Interface mutations in a nanobody designed against a Roseovarius tolerans protein

The target was a glyoxalase/bleomycin resistance protein/dioxygenase superfamily protein from Roseovarius tolerans, or possibly one domain of it. Its modelled site combined helix, strand and loop residues, with hydrophobic side chains alongside charged ones.

Target sequence: MLTFDPEQFRFHHIGVACRRIECEQRGWAALGYAPEGARFEDPLQGVAGIFMKGSGPRVELLEELPGSETLTPFLEVGTKMYHQAFEVPDLDRGMAHLQHYRAKALSPPKPAVAFGGRRVVFLMLPTRLIAELIEME

Starting binder, a 112-residue nanobody (VHH): EVQLVESGGGLVQAGGSLRLSCVASGITEGLEFMAWYRQPPGNERDWVATIFELLTIYADSVKGRFTVSRDNAKNTLYLQMNSLEPEDTATYYCWDEWREIWGQGTLVTVSS

Modelled complex:
């Protein structure tokens, strides 16, 4: 029987819902954050994004692409930091581990532009924490 | 015991619309985390849409054509299906994520 070591969840970023990335970046820049890499667009996820790095956790600033409502639920209630993302060596085993704690996937895994096509999956824990798992290469 | 019963399926021409209902009975806490799945003839069940509170997420194949919604007063989940295509032909099931129960299914047939 294989056990999953929780230390295998490697923190990657905090997802931040924005109305406009440009405006949001100014606030993060005031905290000493700077862009990490280029702006990306992901039509499958319905968002555009950019990572920022500073002395705190890496953040992923996300805005909706035209016609998308992916972030609308969070923007409407004012939730800025709406998910935390972790890289895992085995996506299926990481999902199974969280399911032991009654997590439920919001949708099947799918490739993400932000990670060069690596699979990601979002899970809701019973405490309403949204965790994103990113498959390591 | 909680039970889910789908209804509203039937035969419809391509381009048409249908509204499916999924009524929950025996519940005291409402329908927080629900999904729609469909099983095309001779194939496995495919995910269609998820609803959790205000969050709605759709499979790419139905995005823009299907809308999931919920009426908490009636403990009912809905799936509004517009611009139907023959490829949408399937038995549609509702699924309660927290309770891990399936409905019986309702057949939708889309003719060309």
């Amino acid at each position: 029987m294989l056990t999953f070591d929780p230390e295998q969840f490697r923190f990657h970023h905090i997802g931040v819902a924005c109305r406009r990335i440009e405006c949001e970046q100014r606030g993060w820049a005031a905290l000493g954050y700077a862009p990490e890499g280029a702006r990306f667009e992901d039509p499958l996820q319905g968002v555009a994004g950019i990572f920022m790095k500073g002395s705190g956790p890496r953040v992923e600033l996300l805005e909706e692409l035209p016609g998308s409502e992916t972030l609308t639920p969070f923007l409407e209630v004012g939730t800025k930091m709406y998910h935390q993302a972790f890289e895992v060596p085995d996506l299926d085993r990481g999902m199974a581990h969280l399911q032991h704690y009654r997590a439920k996937a919001l949708s099947p895994p799918k490739p993400a532009v932000a990670f060069g096509g690596r699979r990601v999956v979002f899970l809701m824990l019973p405490t309403r924490l949204i965790a994103e798992l990113i498959e390591m290469e | 015991e909680v039970q889910l019963v789908e209804s509203g399926g039937g035969l419809v021409q391509a381009g048409g619309s249908l509204r499916l209902s999924c009524v929950a009975s025996g519940i005291t806490e409402g329908l927080e985390f629900m999904a729609w799945y469909r099983q095309p003839p001779g194939n496995e069940r495919d995910w269609v849409a998820t609803i959790f509170e205000l969050l709605t997420i759709y499979a790419d194949s139905v995005k823009g054509r299907f809308t999931v919604s919920r009426d908490n007063a009636k403990n009912t989940l809905y799936l509004q299906m517009n611009s139907l295509e023959p490829e949408d032909t399937a038995t549609y099931y509702c699924w309660d994520e927290w309770r891990e129960i399936w409905g019986q299914g309702t057949l939708v047939t889309v003719s060309s």

Residues were numbered sequentially along each chain, not by an antibody scheme, and CDR1 to CDR3 denote the nanobody's binding loops. Every statement about binding, like every structure, came from prediction rather than measurement. Each candidate was made by mutating the baseline, the best binder up to that point. The starting design could not be placed reliably on the target.

(1) Set against the baseline, Phe33Pro in CDR1 with Leu55Thr in CDR2 was predicted to bind worse. Proline removed an aromatic ring and restricted the backbone, while threonine was smaller and more polar than leucine. Neither design had a dependable pose, so contacts could not explain the result, and both mutations were dropped.

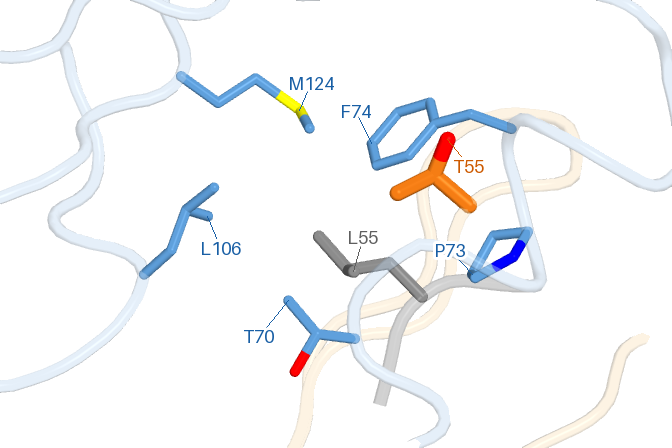
Leu55Thr with target Thr70, Pro73, Phe74, Leu106 and Met124; in all close-ups the old side chain is gray, the new one orange and the target's residues blue. Each close-up shows one of several predicted models, with close polar atoms joined by dashes; a bond that most other predictions lack is treated as absent in the text.

(2) In silico, Leu55Thr combined with Glu100Gln in CDR3 lowered affinity for the target. Glutamine kept the size of glutamate but lacked its negative charge. The placement remained uncertain, and the loss could not be assigned to either mutation.

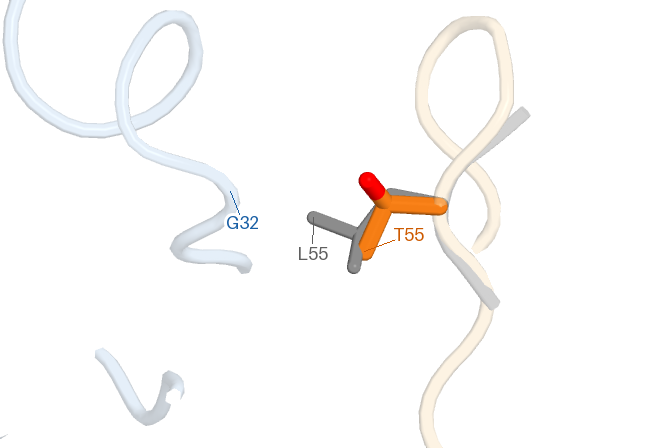
Leu55Thr with target Gly32, the old binder being laid onto the new pose.

(3) For the Leu54Phe variant, predicted affinity fell relative to the baseline. This single CDR2 mutation kept the position hydrophobic but exchanged a branched side chain for a larger, flat ring. Without a trustworthy pose, the loss could not be traced to any contact.

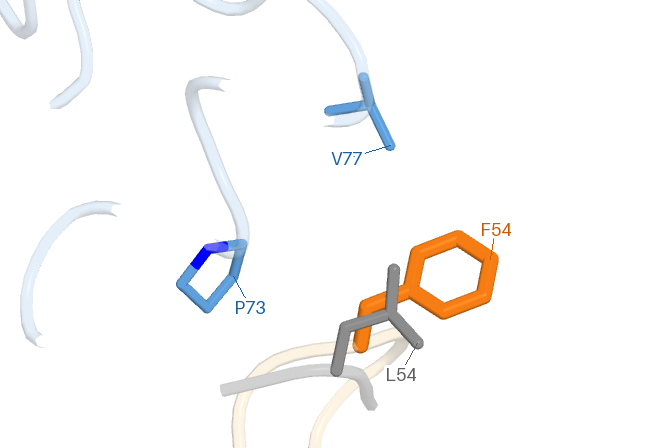
Leu54Phe with target Pro73 and Val77.

(4) The candidate carrying Phe33Tyr and Leu55Val was computed to be worse than the baseline. It added a hydroxyl to the CDR1 ring and shortened the CDR2 side chain by one carbon. Both mutations were chemically conservative, and the binding mode stayed unresolved.

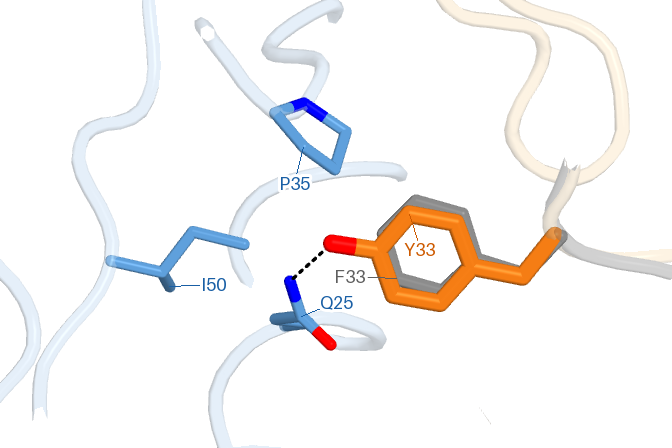
Phe33Tyr with target Gln25, Pro35 and Ile50, the old binder being superimposed on the new pose.

(5) In the calculation, Ile57Trp weakened binding to the target. A bulky indole replaced a compact aliphatic group in CDR2. The larger group may have been hard to accommodate, but the model was too uncertain to show this.

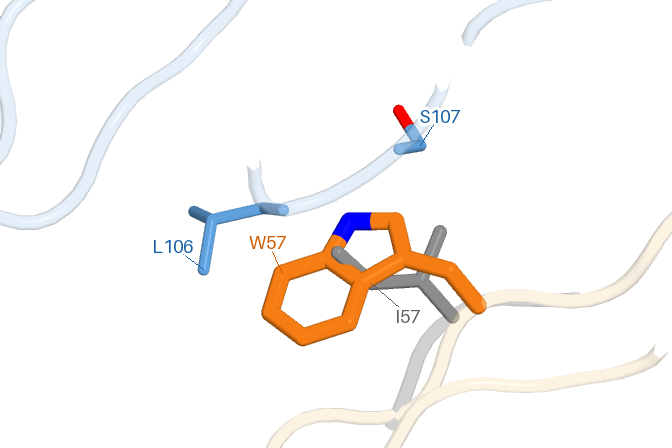
Ile57Trp with target Leu106 and Ser107.

(6) For the variant with Phe33Leu and Phe52Leu, expected affinity dropped below that of the baseline. CDR1 and CDR2 each lost an aromatic ring while keeping a hydrophobic side chain. No reliable interface emerged to account for the drop, and the two effects were not separated.

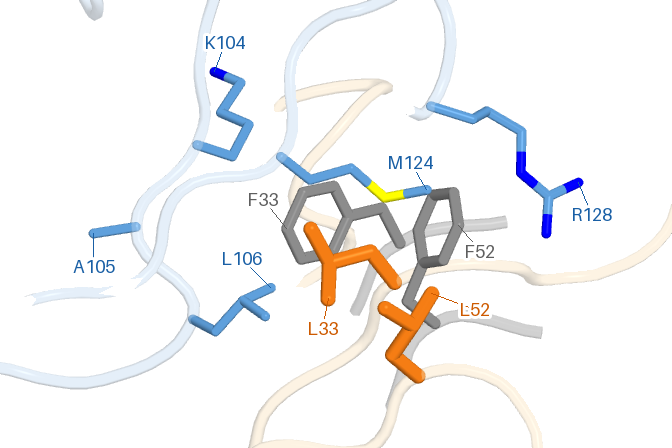
Phe33Leu and Phe52Leu with target Lys104, Ala105, Leu106, Met124 and Arg128.

(7) For Leu54Tyr with Leu55Gln, the computed comparison with the baseline was unfavorable. Two adjacent CDR2 leucines became residues with polar groups, which generally need hydrogen-bond partners if buried. Whether they found any could not be judged from the ambiguous placement.

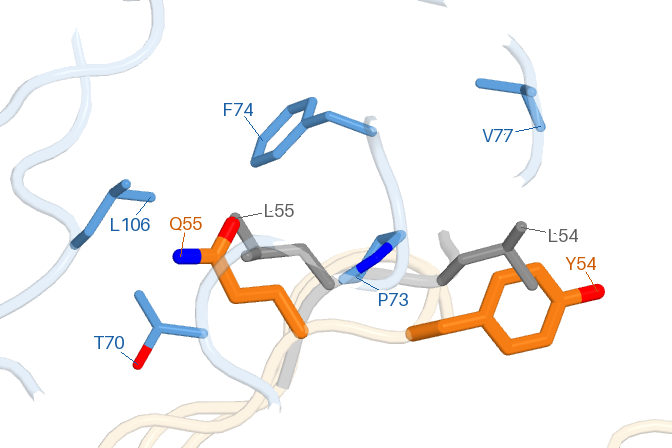
Leu54Tyr and Leu55Gln with target Thr70, Pro73, Phe74, Val77 and Leu106.

(8) As modelled, Leu55Arg reduced affinity for the target. Because the mutation was made alone, it showed that a long, positively charged side chain was less favored than leucine at binder position 55 in this background. The pose was again too doubtful to supply a reason.

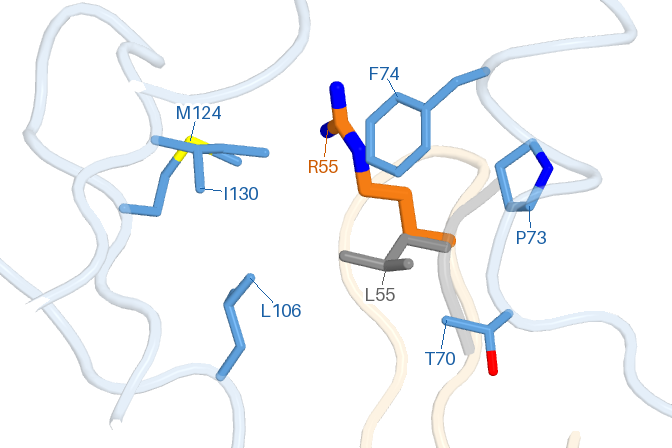
Leu55Arg with target Thr70, Pro73, Phe74, Leu106, Met124 and Ile130.

(9) With Leu55Ile and Glu97Tyr, predicted affinity declined relative to the baseline. The first mutation moved a side-chain branch closer to the backbone, and the second replaced a CDR3 acid with a neutral aromatic residue. No contacts could be trusted, and the starting design remained the baseline.

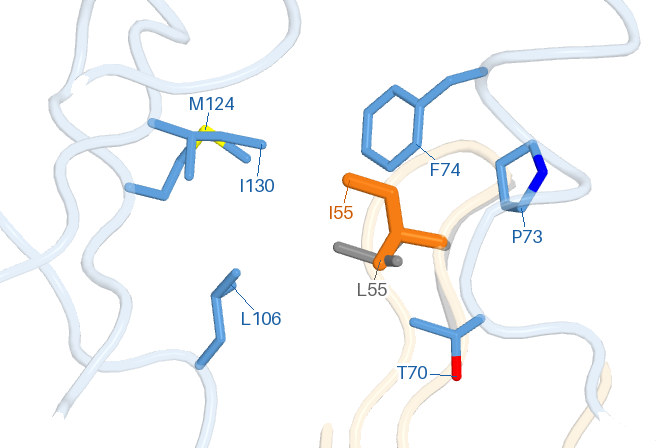
Leu55Ile with target Thr70, Pro73, Phe74, Leu106, Met124 and Ile130.

(10) Compared with the baseline, Glu97Met was predicted to bind far better. The nanobody now took a well-defined pose, in which Met97 of CDR3 lay against target Lys104. Lysine has a long hydrocarbon stem beneath its charged tip, and a flexible, nonpolar methionine plausibly suited that stem, whereas glutamate may have been costly to withdraw from water. This remained an inference, since the old contacts were unknown. Tyrosine had also removed the charge in candidate 9, but it differed in shape and came with a second mutation. Glu97Met was carried forward.

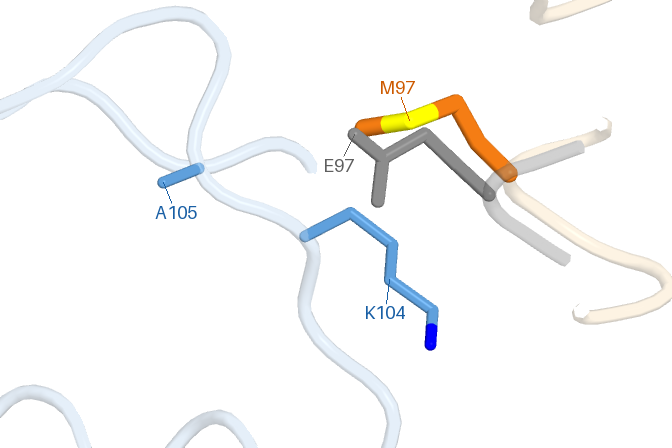
Glu97Met with target Lys104 and Ala105.

(11) In silico, Leu54Tyr with Leu55Ile sharply lowered affinity for the target. Binder residue 54 rested on target Pro73 both before and after. Binder Leu55 had touched target Pro73 and Leu106, whereas Ile55 touched Pro73 and Phe74. This side chain therefore no longer linked the target's helix to the loop bearing Leu106. That shift may have contributed, but it did not clearly explain so large a loss, and the tyrosine could also have been responsible. Neither mutation was kept.

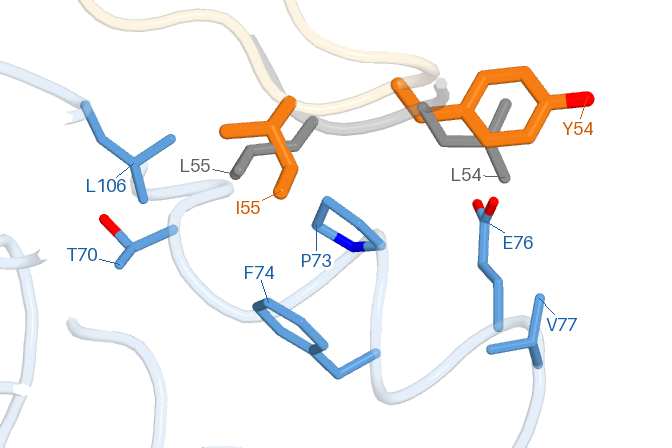
Leu54Tyr and Leu55Ile with target Thr70, Pro73, Phe74, Glu76, Val77 and Leu106.

(12) For the variant with Glu53Gln and Leu54Arg, both in CDR2, predicted affinity rose above that of the baseline. Binder residue 53 made no persistent contact with the target in either form. Leu54 had packed against target Pro73, while Arg54 only grazed Pro73 and Glu76, so closer packing did not account for the gain. Together the mutations removed a negative charge and added a positive one, which may have suited the acidic Glu76. Neither could be credited alone, and both entered the baseline.

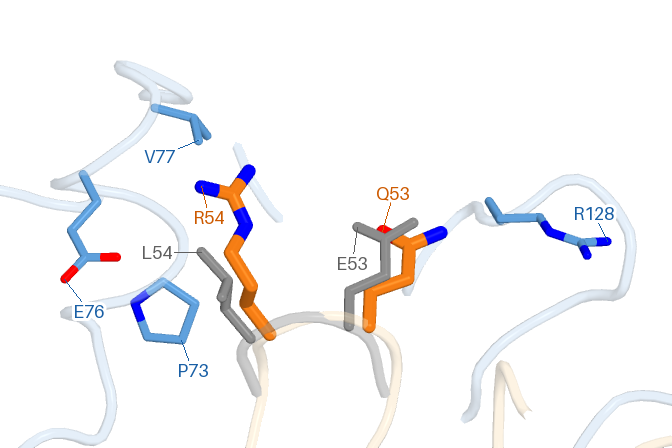
Glu53Gln and Leu54Arg with target Pro73, Glu76, Val77 and Arg128.

(13) The pairing of Phe52Leu and Leu55Phe was computed to be far worse than the baseline. Binder Phe52 had lain against target Met124, but Leu52 met Leu106 instead. At binder position 55, phenylalanine kept the contact with target Pro73 and exchanged Leu106 for Glu76, a poor partner for a nonpolar ring. Elsewhere, binder Phe33 left target Lys104 and Leu106 for Arg128, and binder Ile57 lost its contact with Leu106. Moving the aromatic bulk along CDR2 thus appeared to disturb packing across the interface. The candidate was discarded.

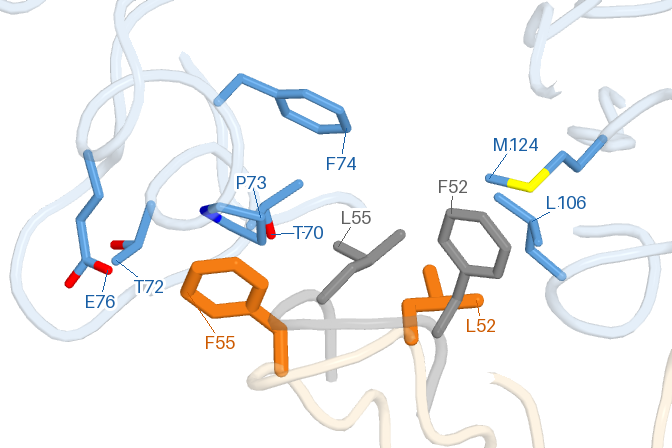
Phe52Leu and Leu55Phe with target Pro73, Phe74, Glu76, Leu106 and Met124 among the residues drawn.

(14) In the calculation, Phe33Leu with Phe52Tyr raised affinity for the target. Binder Phe33 had contacted target Lys104, Leu106 and Met124, and the smaller Leu33 retained only Lys104. Binder Tyr52 preserved the ring's contact with Met124 and also reached target Arg128, whose flat, charged end generally pairs well with tyrosine. Binder Met97 gained a backbone hydrogen bond to target Lys104, although packing was lost between binder Leu55 and target Leu106, and between binder Glu100 and Lys104. The new interactions presumably outweighed these losses. Phe33Leu had fared worse alongside Phe52Leu in candidate 6, which suggested that a ring at position 52 mattered, though the backgrounds differed. Both mutations were carried forward, their separate contributions unknown.

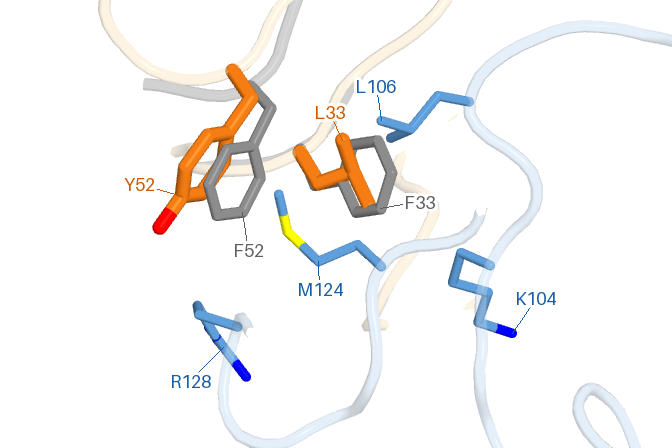
Phe33Leu and Phe52Tyr with target Lys104, Leu106, Met124 and Arg128.

(15) For the variant with Arg54Thr and Leu55Tyr, expected affinity fell relative to the baseline. In that baseline, binder Arg54 formed a salt bridge with target Glu76, whereas the short, neutral Thr54 merely brushed Pro73. Binder Leu55 had sat against target Pro73 and Phe74, but Tyr55 kept only Pro73, and binder Tyr52 lost its contact with target Arg128. Losing both a charge pair and some packing was a plausible cause. The baseline was retained.

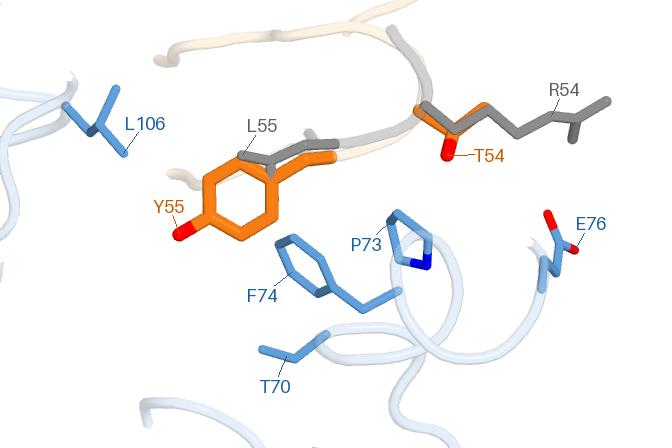
Arg54Thr and Leu55Tyr with target Thr70, Pro73, Phe74, Glu76 and Leu106.

The best design overall was candidate 14, which carried Phe33Leu, Phe52Tyr, Glu53Gln, Leu54Arg and Glu97Met. It was predicted to bind far better than the starting design, and its interface was modelled with confidence.

Final sequence: EVQLVESGGGLVQAGGSLRLSCVASGITEGLELMAWYRQPPGNERDWVATIYQRLTIYADSVKGRFTVSRDNAKNTLYLQMNSLEPEDTATYYCWDMWREIWGQGTLVTVSS

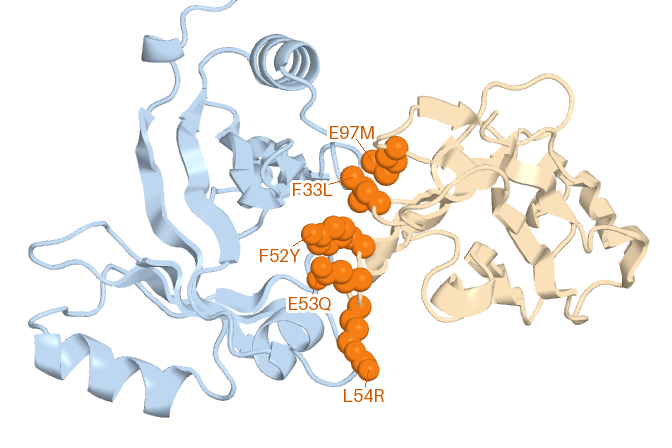
The whole final complex, with the target pale blue, the binder pale orange and the side chains that differ from the start as orange spheres.

Taken together, the predictions favored a binder that covered the target's nonpolar surface, including the stem of Lys104, and paired with the surrounding charges. Methionine at binder position 97, against Lys104, gave the only gain traceable to one mutation. Beside it, binder Trp98 contacted target Lys104, Met124, Pro126 and Arg128. Tyrosine at position 52, against Met124 and Arg128, was favored jointly with leucine at 33. Aliphatic side chains suited binder positions 55 and 57, where leucine met target Pro73 and Phe74 and isoleucine met Leu106. Binder Thr50 hydrogen-bonded to the Leu106 backbone, and framework Trp47 lay on target Ser107 and Pro108, although these two, like Trp98, were never varied.

Among the charges, the predictions favored arginine at binder position 54, facing target Glu76, together with a neutral residue at 53. Binder Glu32, Asp60 and Glu100 formed salt bridges with target Arg128, Lys110 and Lys104, respectively, while binder Lys63 near Lys110 remained a possible, untested repulsion. The predictions disfavored glutamate at binder position 97, tryptophan at 57, and candidates with leucine at 52 or an aromatic ring at 54. Every candidate that replaced Leu55 was also predicted to be worse, which argued for keeping it, although only arginine was tested there alone.